# Editing a minibinder against an Hcp1 family protein

The target is an Hcp1 family type VI secretion system effector from Alphaproteobacteria.

Target sequence: MAIYLKYDTIKGNVTAEGFKEWIELGSFQWGVGRGIGSAHGSEGVRESSEPSLSEVSVTKMLDKSSNDLLTAALHGKPVKAEIVFTRTKSGGGGVEEFLRYELSNTMTSGYSISSGGDRPSESLSLNFTKVMVKNSVAKLDNTGEPVSMTYDLSTAKNA

Starting binder sequence: GDDDDDPNDMYFNAALRDKGKWYFFQFRIRPSGRVDLFVMVDDDDEGLKASVKFDRKKKILDVRIEGYGDFRFKIDPRRYRLTFEAQ

Predicted structure:
Amino acid sequence: MAIYLKYDTIKGNVTAEGFKEWIELGSFQWGVGRGIGSAHGSEGVRESSEPSLSEVSVTKMLDKSSNDLLTAALHGKPVKAEIVFTRTKSGGGGVEEFLRYELSNTMTSGYSISSGGDRPSESLSLNFTKVMVKNSVAKLDNTGEPVSMTYDLSTAKNA
Amino acid sequence: GDDDDDPNDMYFNAALRDKGKWYFFQFRIRPSGRVDLFVMVDDDDEGLKASVKFDRKKKILDVRIEGYGDFRFKIDPRRYRLTFEAQ
């Protein structure tokens, strides 16, 4: 399993086929939630608030993308970012993408670097106005078909 | 939501590399506090036995993956963030 980031034109150290010069990630986190109200009285209608989406949080080891990512955190304009999760196919026969995030109007809202002894680790927070999530893991949805959804924060609706 | 709304319905994707292995987690934390868990270790998602406990007061998820180990996450429900706690 490997997780790759493409951040606009910023080049990283990845050499894998199909991901040349992407940025290799060491971790990924993203969350979403909403409040769900209880039904009241005779009406029985549930209320829900607008969804709240976290920024995407990632870590990576220091590589040739690091100076450009720091510049993006300080001065960058909104760009496209893509994060792709890959795995080896069951029973062999190559690799496949199983989860994809496409972030629109992405800005690096936080950047930090730390070293616990070896190669420095970098932490990035990615703010965005729209996210597309494509999930191709059959066991998650029991159908085997890719499932995608898009949420646009600028209009507060699924697009 | 409002103060009268019950706990959030929360969804998290997290992935981390630990001791040369990749761990991928999907959590859905329902308003009741029940947690749905999906886990992969490296490229293996078949035959894995995993359990999850959610301490709603401390906002801690404890995951046990048989044959691989225990994982603890802290939740910030205001920001919908998960933090992996080593150990």

All structures and binding effects here are computed rather than measured, and may be mistaken.

## 1. Arg81 to Leu

Changing Arg81 to Leu, in the binder's seventh strand, gives a predicted loss. The arginine forms a salt bridge with the target's Glu55, which an uncharged leucine cannot do. The variant cannot be placed reliably on the target, so its contacts are unknown. The starting design remains the current lead.

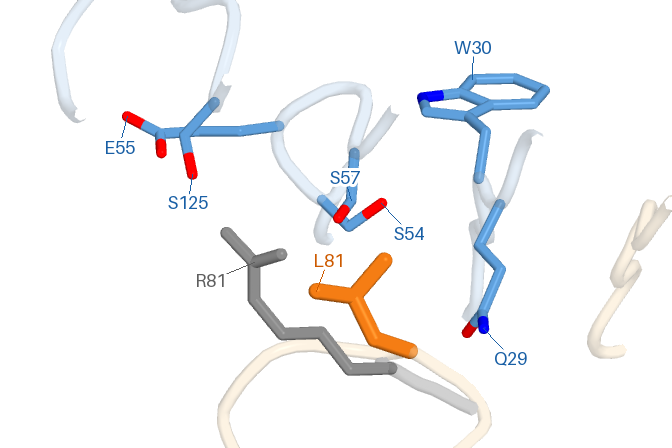
Arg81 to Leu near target Glu55 and Ser57, with the old side chain gray, the new one orange and target residues blue. Only one of the repeated predictions is pictured each time, with dashes for its possible hydrogen bonds; the text follows the consensus of the predictions, so the two can differ.

## 2. Glu46 to Met and Arg81 to Ser

Glu46 to Met, in a loop, together with Arg81 to Ser is predicted to be harmful. Their respective salt bridges to the target's Lys139 and Glu55 disappear: Met46 finds no lasting partner, and Ser81 only grazes target Ser54. Lost charge pairing is a plausible cause, though either edit could be responsible.

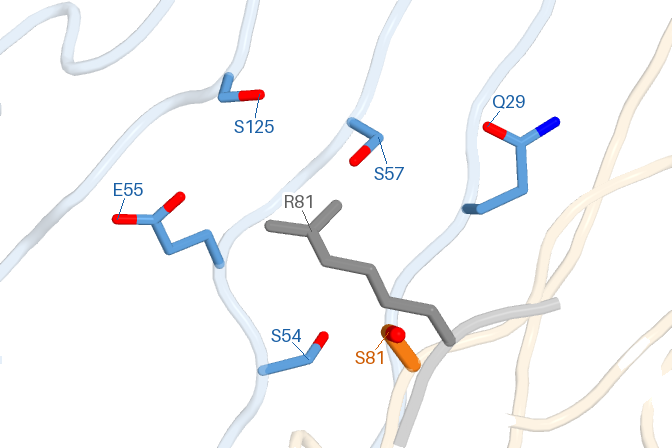
Arg81 to Ser, with target Ser54, Glu55 and Ser57.

## 3. Tyr11 to Phe, Ala14 to Met and Phe24 to Tyr

This variant combines Tyr11 to Phe and Ala14 to Met in the first strand with Phe24 to Tyr in the second, and it ranks worse. Phe11 keeps the tyrosine's contacts with target Val32, and Met14 rests against target Gln29. Tyr24 holds on to the target's Phe85 and Leu99 but loses Met1. A hydroxyl may suit that hydrophobic patch poorly, although this edit is not tested alone.

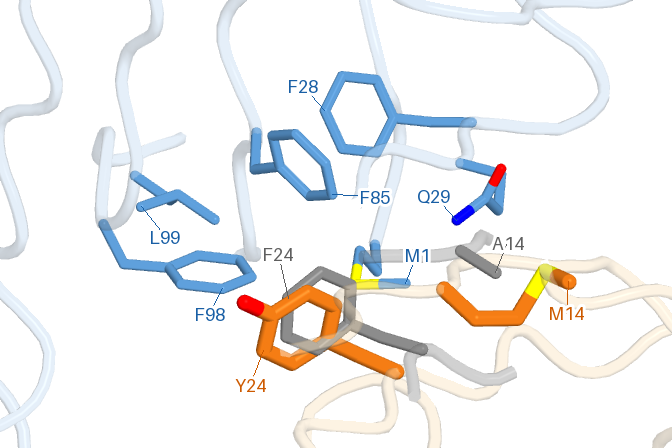
Phe24 to Tyr and Ala14 to Met, with target Met1, Gln29, Phe85 and Leu99.

## 4. Tyr80 to Arg and Leu82 to Gln

Tyr80 to Arg and Leu82 to Gln, both in the seventh strand, are computed to be unfavorable together. Tyr80 lies across the target's Gly31, Val32, Gly33 and Ser52. Arg80 instead pairs with target Glu55, the binder's Arg81 loses that salt bridge, and the pose shifts. Gln82 meets target Gln29 as the leucine does. The variant seems to give up broad packing merely to relocate a charge pair.

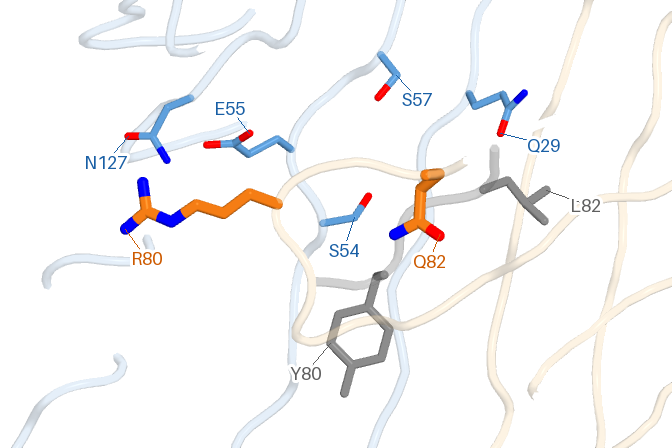
Tyr80 to Arg and Leu82 to Gln near target Gln29 and Glu55, with the old binder laid onto the new pose.

## 5. Arg81 to Tyr

With Arg81 changed to Tyr, the design is a poorer predicted binder. The tyrosine packs against and hydrogen-bonds to target Ser57, but the salt bridge to target Glu55 is gone. These neutral contacts apparently do not replace a positive charge here.

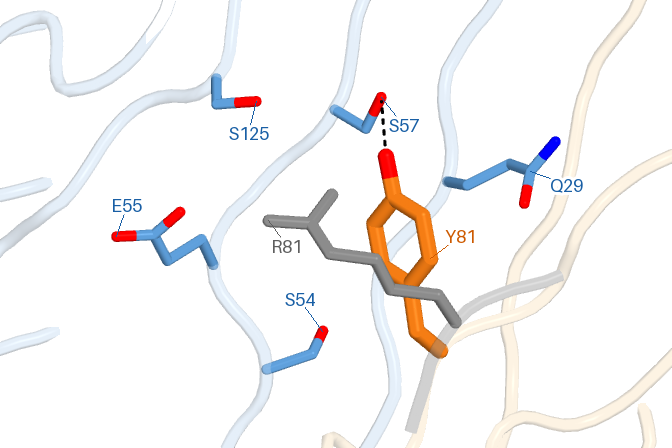
Arg81 to Tyr, with target Glu55 and Ser57.

## 6. Ala15 to Gln

Ala15 to Gln, in the first strand, brings a large predicted loss. Ala15 pairs backbone to backbone with target Phe28, as part of the seam joining a binder strand to a target strand. No trustworthy pose emerges for the variant. One inference is that a longer side chain is hard to fit where the backbones come so close.

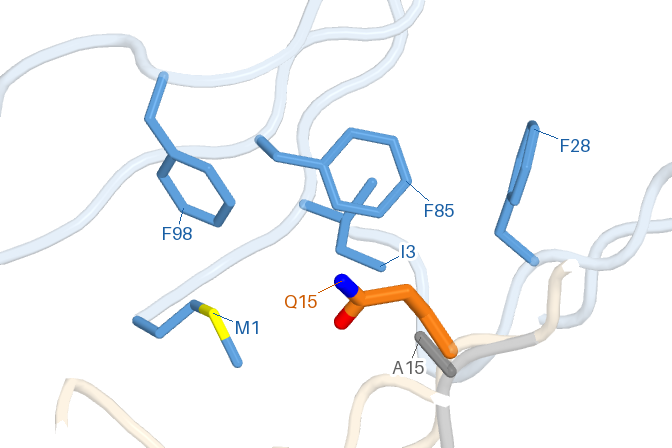
Ala15 to Gln, with target Ile3, Phe28 and Phe85.

## 7. Ala14 to Asn

Ala14 to Asn, in the first strand, brings a predicted gain. Alanine only brushes the target's Phe28 and Gln29, whereas asparagine is long enough to pack against Gln29. That contact may explain the gain, despite a lost backbone hydrogen bond between binder Arg17 and target Gly26. Neighboring side chains on a strand point to opposite faces, so positions 14 and 15 can have very different room. This variant becomes the current lead.

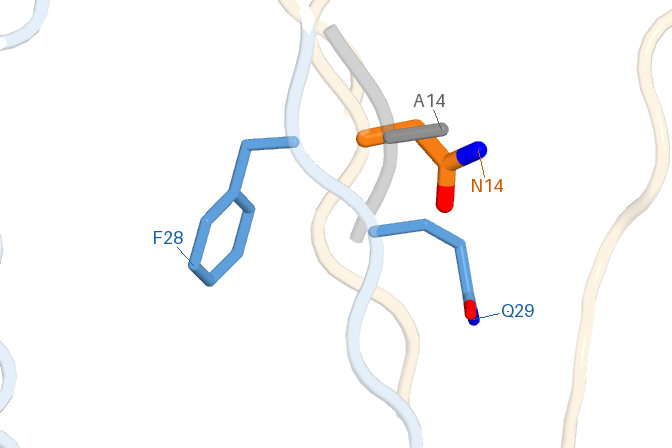
Ala14 to Asn, with target Phe28 and Gln29.

## 8. Phe12 to Ile, Ala15 to Phe and Phe24 to Val

Combining Phe12 to Ile, Ala15 to Phe and Phe24 to Val, across the first two strands, gives a variant that ranks far worse. Ile12 keeps target Gly31 and adds Gln29. Phe15 reaches the target's Ile3, Phe28, Phe85 and Leu99, while the short Val24 loses the ring's hold on target Met1, Phe85, Phe98 and Leu99. A ring at 15 appears to be no substitute for one at 24, though the edits cannot be judged separately.

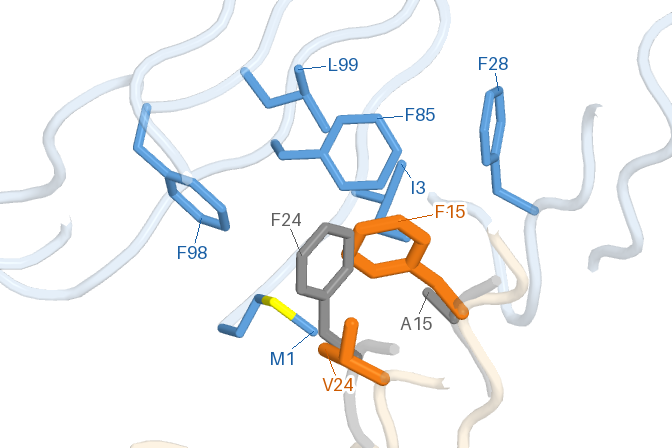
Ala15 to Phe and Phe24 to Val, with target Phe28, Phe85, Phe98 and Leu99.

## 9. Phe38 to Tyr and Tyr80 to Met

Phe38 to Tyr, in the third strand, paired with Tyr80 to Met is predicted to be helpful. Tyr38 keeps contact with target Val137 and extends to Lys139. The flexible Met80 covers the same glycine-rich stretch as tyrosine and also reaches target Ser54, although a hydrogen bond to target Gln29 is lost. Wider packing at either site could account for the gain, and both edits are carried forward.

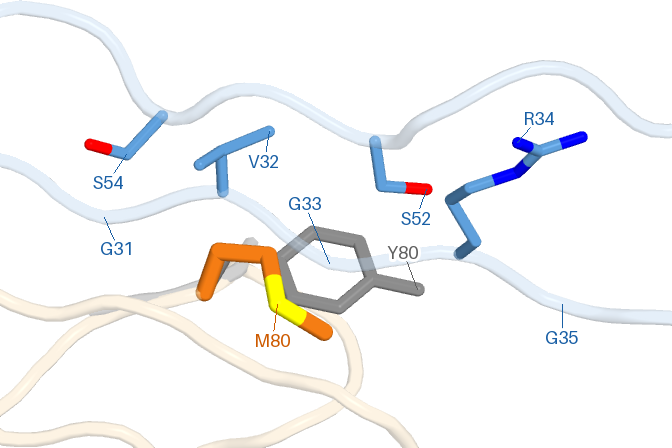
Tyr80 to Met, with target Gly31, Val32, Gly33, Ser52 and Ser54.

## 10. Ala15 to Tyr

Ala15 to Tyr is computed to be strongly unfavorable. Where alanine pairs with the backbone of target Phe28, tyrosine leaves the binder without a dependable pose. Polar and aromatic replacements have now both fared badly, which points to size as the likely problem.

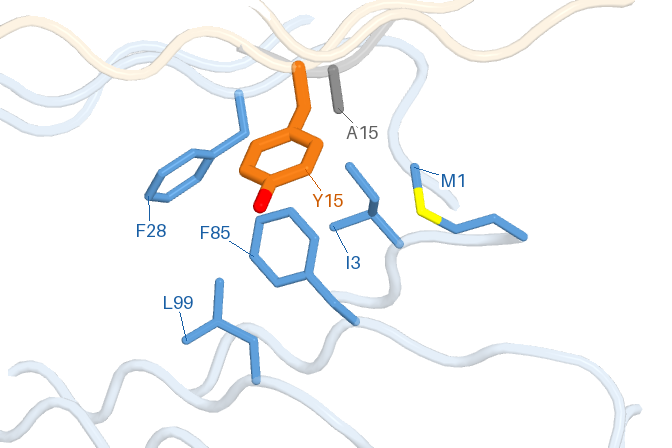
Ala15 to Tyr, with target Ile3, Phe28 and Phe85.

## 11. Leu16 to Phe and Met80 to Phe

Leu16 to Phe, in the first strand, and Met80 to Phe make a better predicted binder. The edited sites do little to explain it: residue 16 still only skims target Gly26 and Ser27, and Phe80 keeps methionine's contacts except target Ser54. Elsewhere, binder Asn8 and Asp9 gain backbone hydrogen bonds with target Arg34, and binder Tyr11 meets target Trp30, so longer strand pairing may contribute. Both edits enter the current lead.

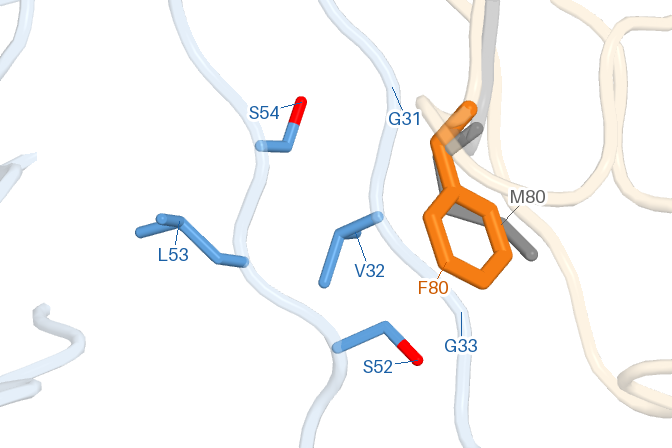
Met80 to Phe, with target Gly31, Val32, Gly33 and Ser52.

## 12. Gly1 to Asp, Asn14 to Val and Phe80 to Met

The variant carrying Gly1 to Asp at the binder's tip, Asn14 to Val and Phe80 to Met ranks better. Residue 1 has no stable target contact in either form, and Val14 sits against target Gln29 as asparagine does. Met80 trades target Gly33 for Ser54. The contacts offer no clear cause, though valine's preference for strands may help. All three edits are kept.

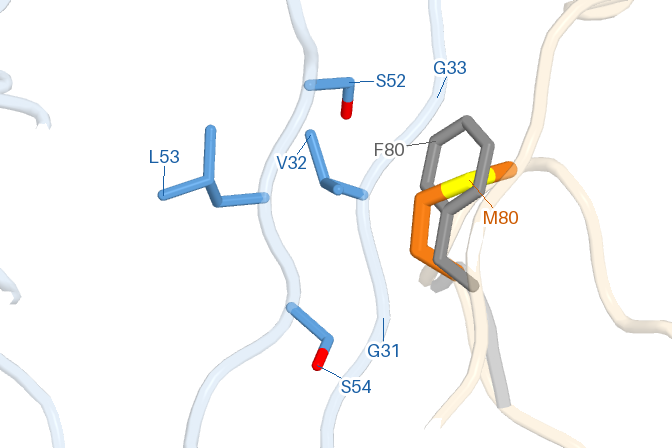
Phe80 to Met, with target Gly31, Gly33, Ser52 and Ser54.

## 13. Asp9 to Glu, Phe16 to Leu and Leu37 to Phe

Asp9 to Glu and Phe16 to Leu in the first strand, with Leu37 to Phe in the third, are predicted to be harmless but bring no gain. Glu9 retains the negative charge, the backbone bond and salt bridge with target Arg34, and the contact with target Ile36. Residue 16 stays marginal, and residue 37 engages the target in neither form. The current lead stands.

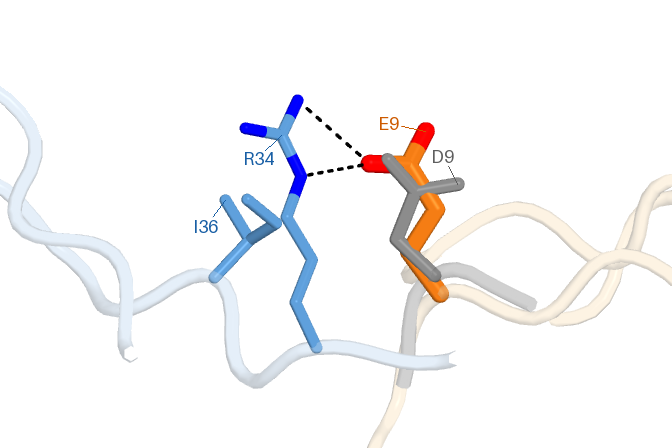
Asp9 to Glu, with target Arg34 and Ile36.

## 14. Arg81 to Lys

Arg81 to Lys is computed to be about neutral. In the current lead, the arginine hydrogen-bonds to target Ser57, and lysine does the same. Tyrosine also made that bond yet ranked worse, which suggests that positive charge matters even without a modelled salt bridge. Arg81 stays.

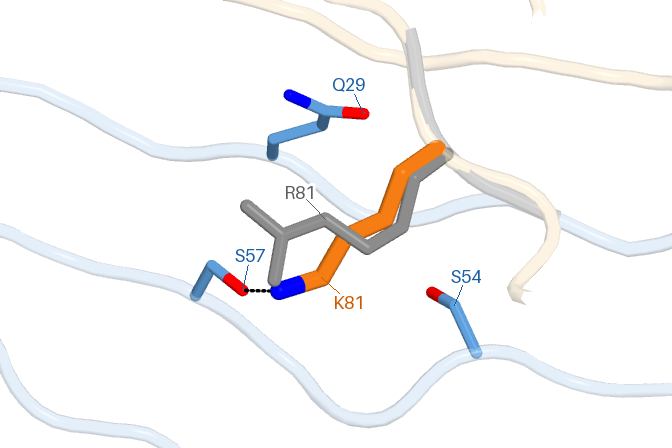
Arg81 to Lys, with target Gln29, Ser54 and Ser57.

## 15. Tyr38 to Phe

Returning Tyr38 to Phe gives a variant that ranks about the same. Without the hydroxyl, the ring leaves target Lys139 and only grazes Val137, while binder Arg81 regains its salt bridge to target Glu55. Either the tyrosine's packing matters little or these changes offset each other. Tyr38 is retained.

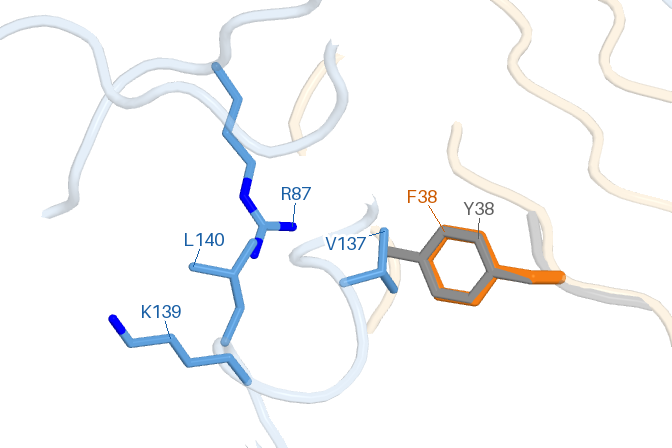
Tyr38 to Phe, with target Val137 and Lys139.

## 16. Tyr11 to Met and Val14 to Tyr

Tyr11 to Met with Val14 to Tyr yields no clear predicted gain or loss. Met11 keeps the backbone bond to target Val32 but gives up packing against target Trp30 and Val32. Tyr14 contacts target Gln29 as valine does. Both sites appear tolerant, unless their effects cancel, and neither edit is adopted.

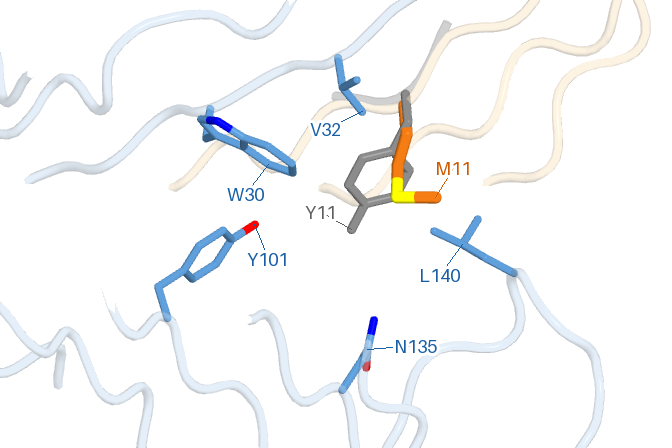
Tyr11 to Met, with target Trp30 and Val32.

## The final design and what the target favors

The best design is variant 12, a far better predicted binder than the start, with a confidently modelled interface. Its net edits are Gly1 to Asp, Ala14 to Val, Leu16 to Phe, Phe38 to Tyr and Tyr80 to Met.

Final sequence: DDDDDDPNDMYFNVAFRDKGKWYFFQFRIRPSGRVDLYVMVDDDDEGLKASVKFDRKKKILDVRIEGYGDFRFKIDPRRMRLTFEAQ

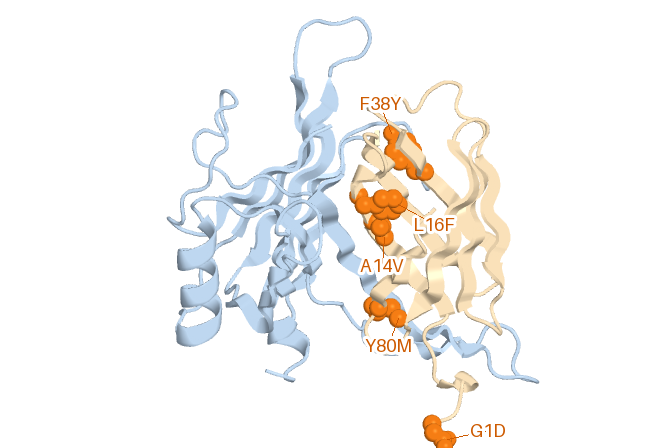
The final complex, with the target pale blue, the binder pale orange and side chains that differ from the start as orange spheres.

The predictions favor a binder whose first strand pairs with the target's, with binder residues 8, 9, 11, 13 and 15 bonding to the backbone of target Arg34, Val32, Trp30 and Phe28. Along this strand, they favor a small alanine at 15 and a side chain at 14 that reaches target Gln29, such as Asn or Val. Either acidic residue at 9 can pair with target Arg34.

Beside that seam, the binder's aromatic Trp22 and Phe24 cover the hydrophobic patch around target Met1, Ile3, Phe85 and Leu99, and its Asp45 pairs with target Arg87 and Lys139, although positions 22 and 45 are never edited. At 80, the predictions accept Met or Phe over target Gly31 and Val32, with no isolated comparison between them. At 81 they favor Arg or Lys, and at 38 either Tyr or Phe serves.

The clearest changes to avoid are enlarging Ala15 and removing the positive charge at 81. Replacing Phe24 and putting Arg at 80 also look unfavorable in the predictions, though that evidence comes only from combined edits.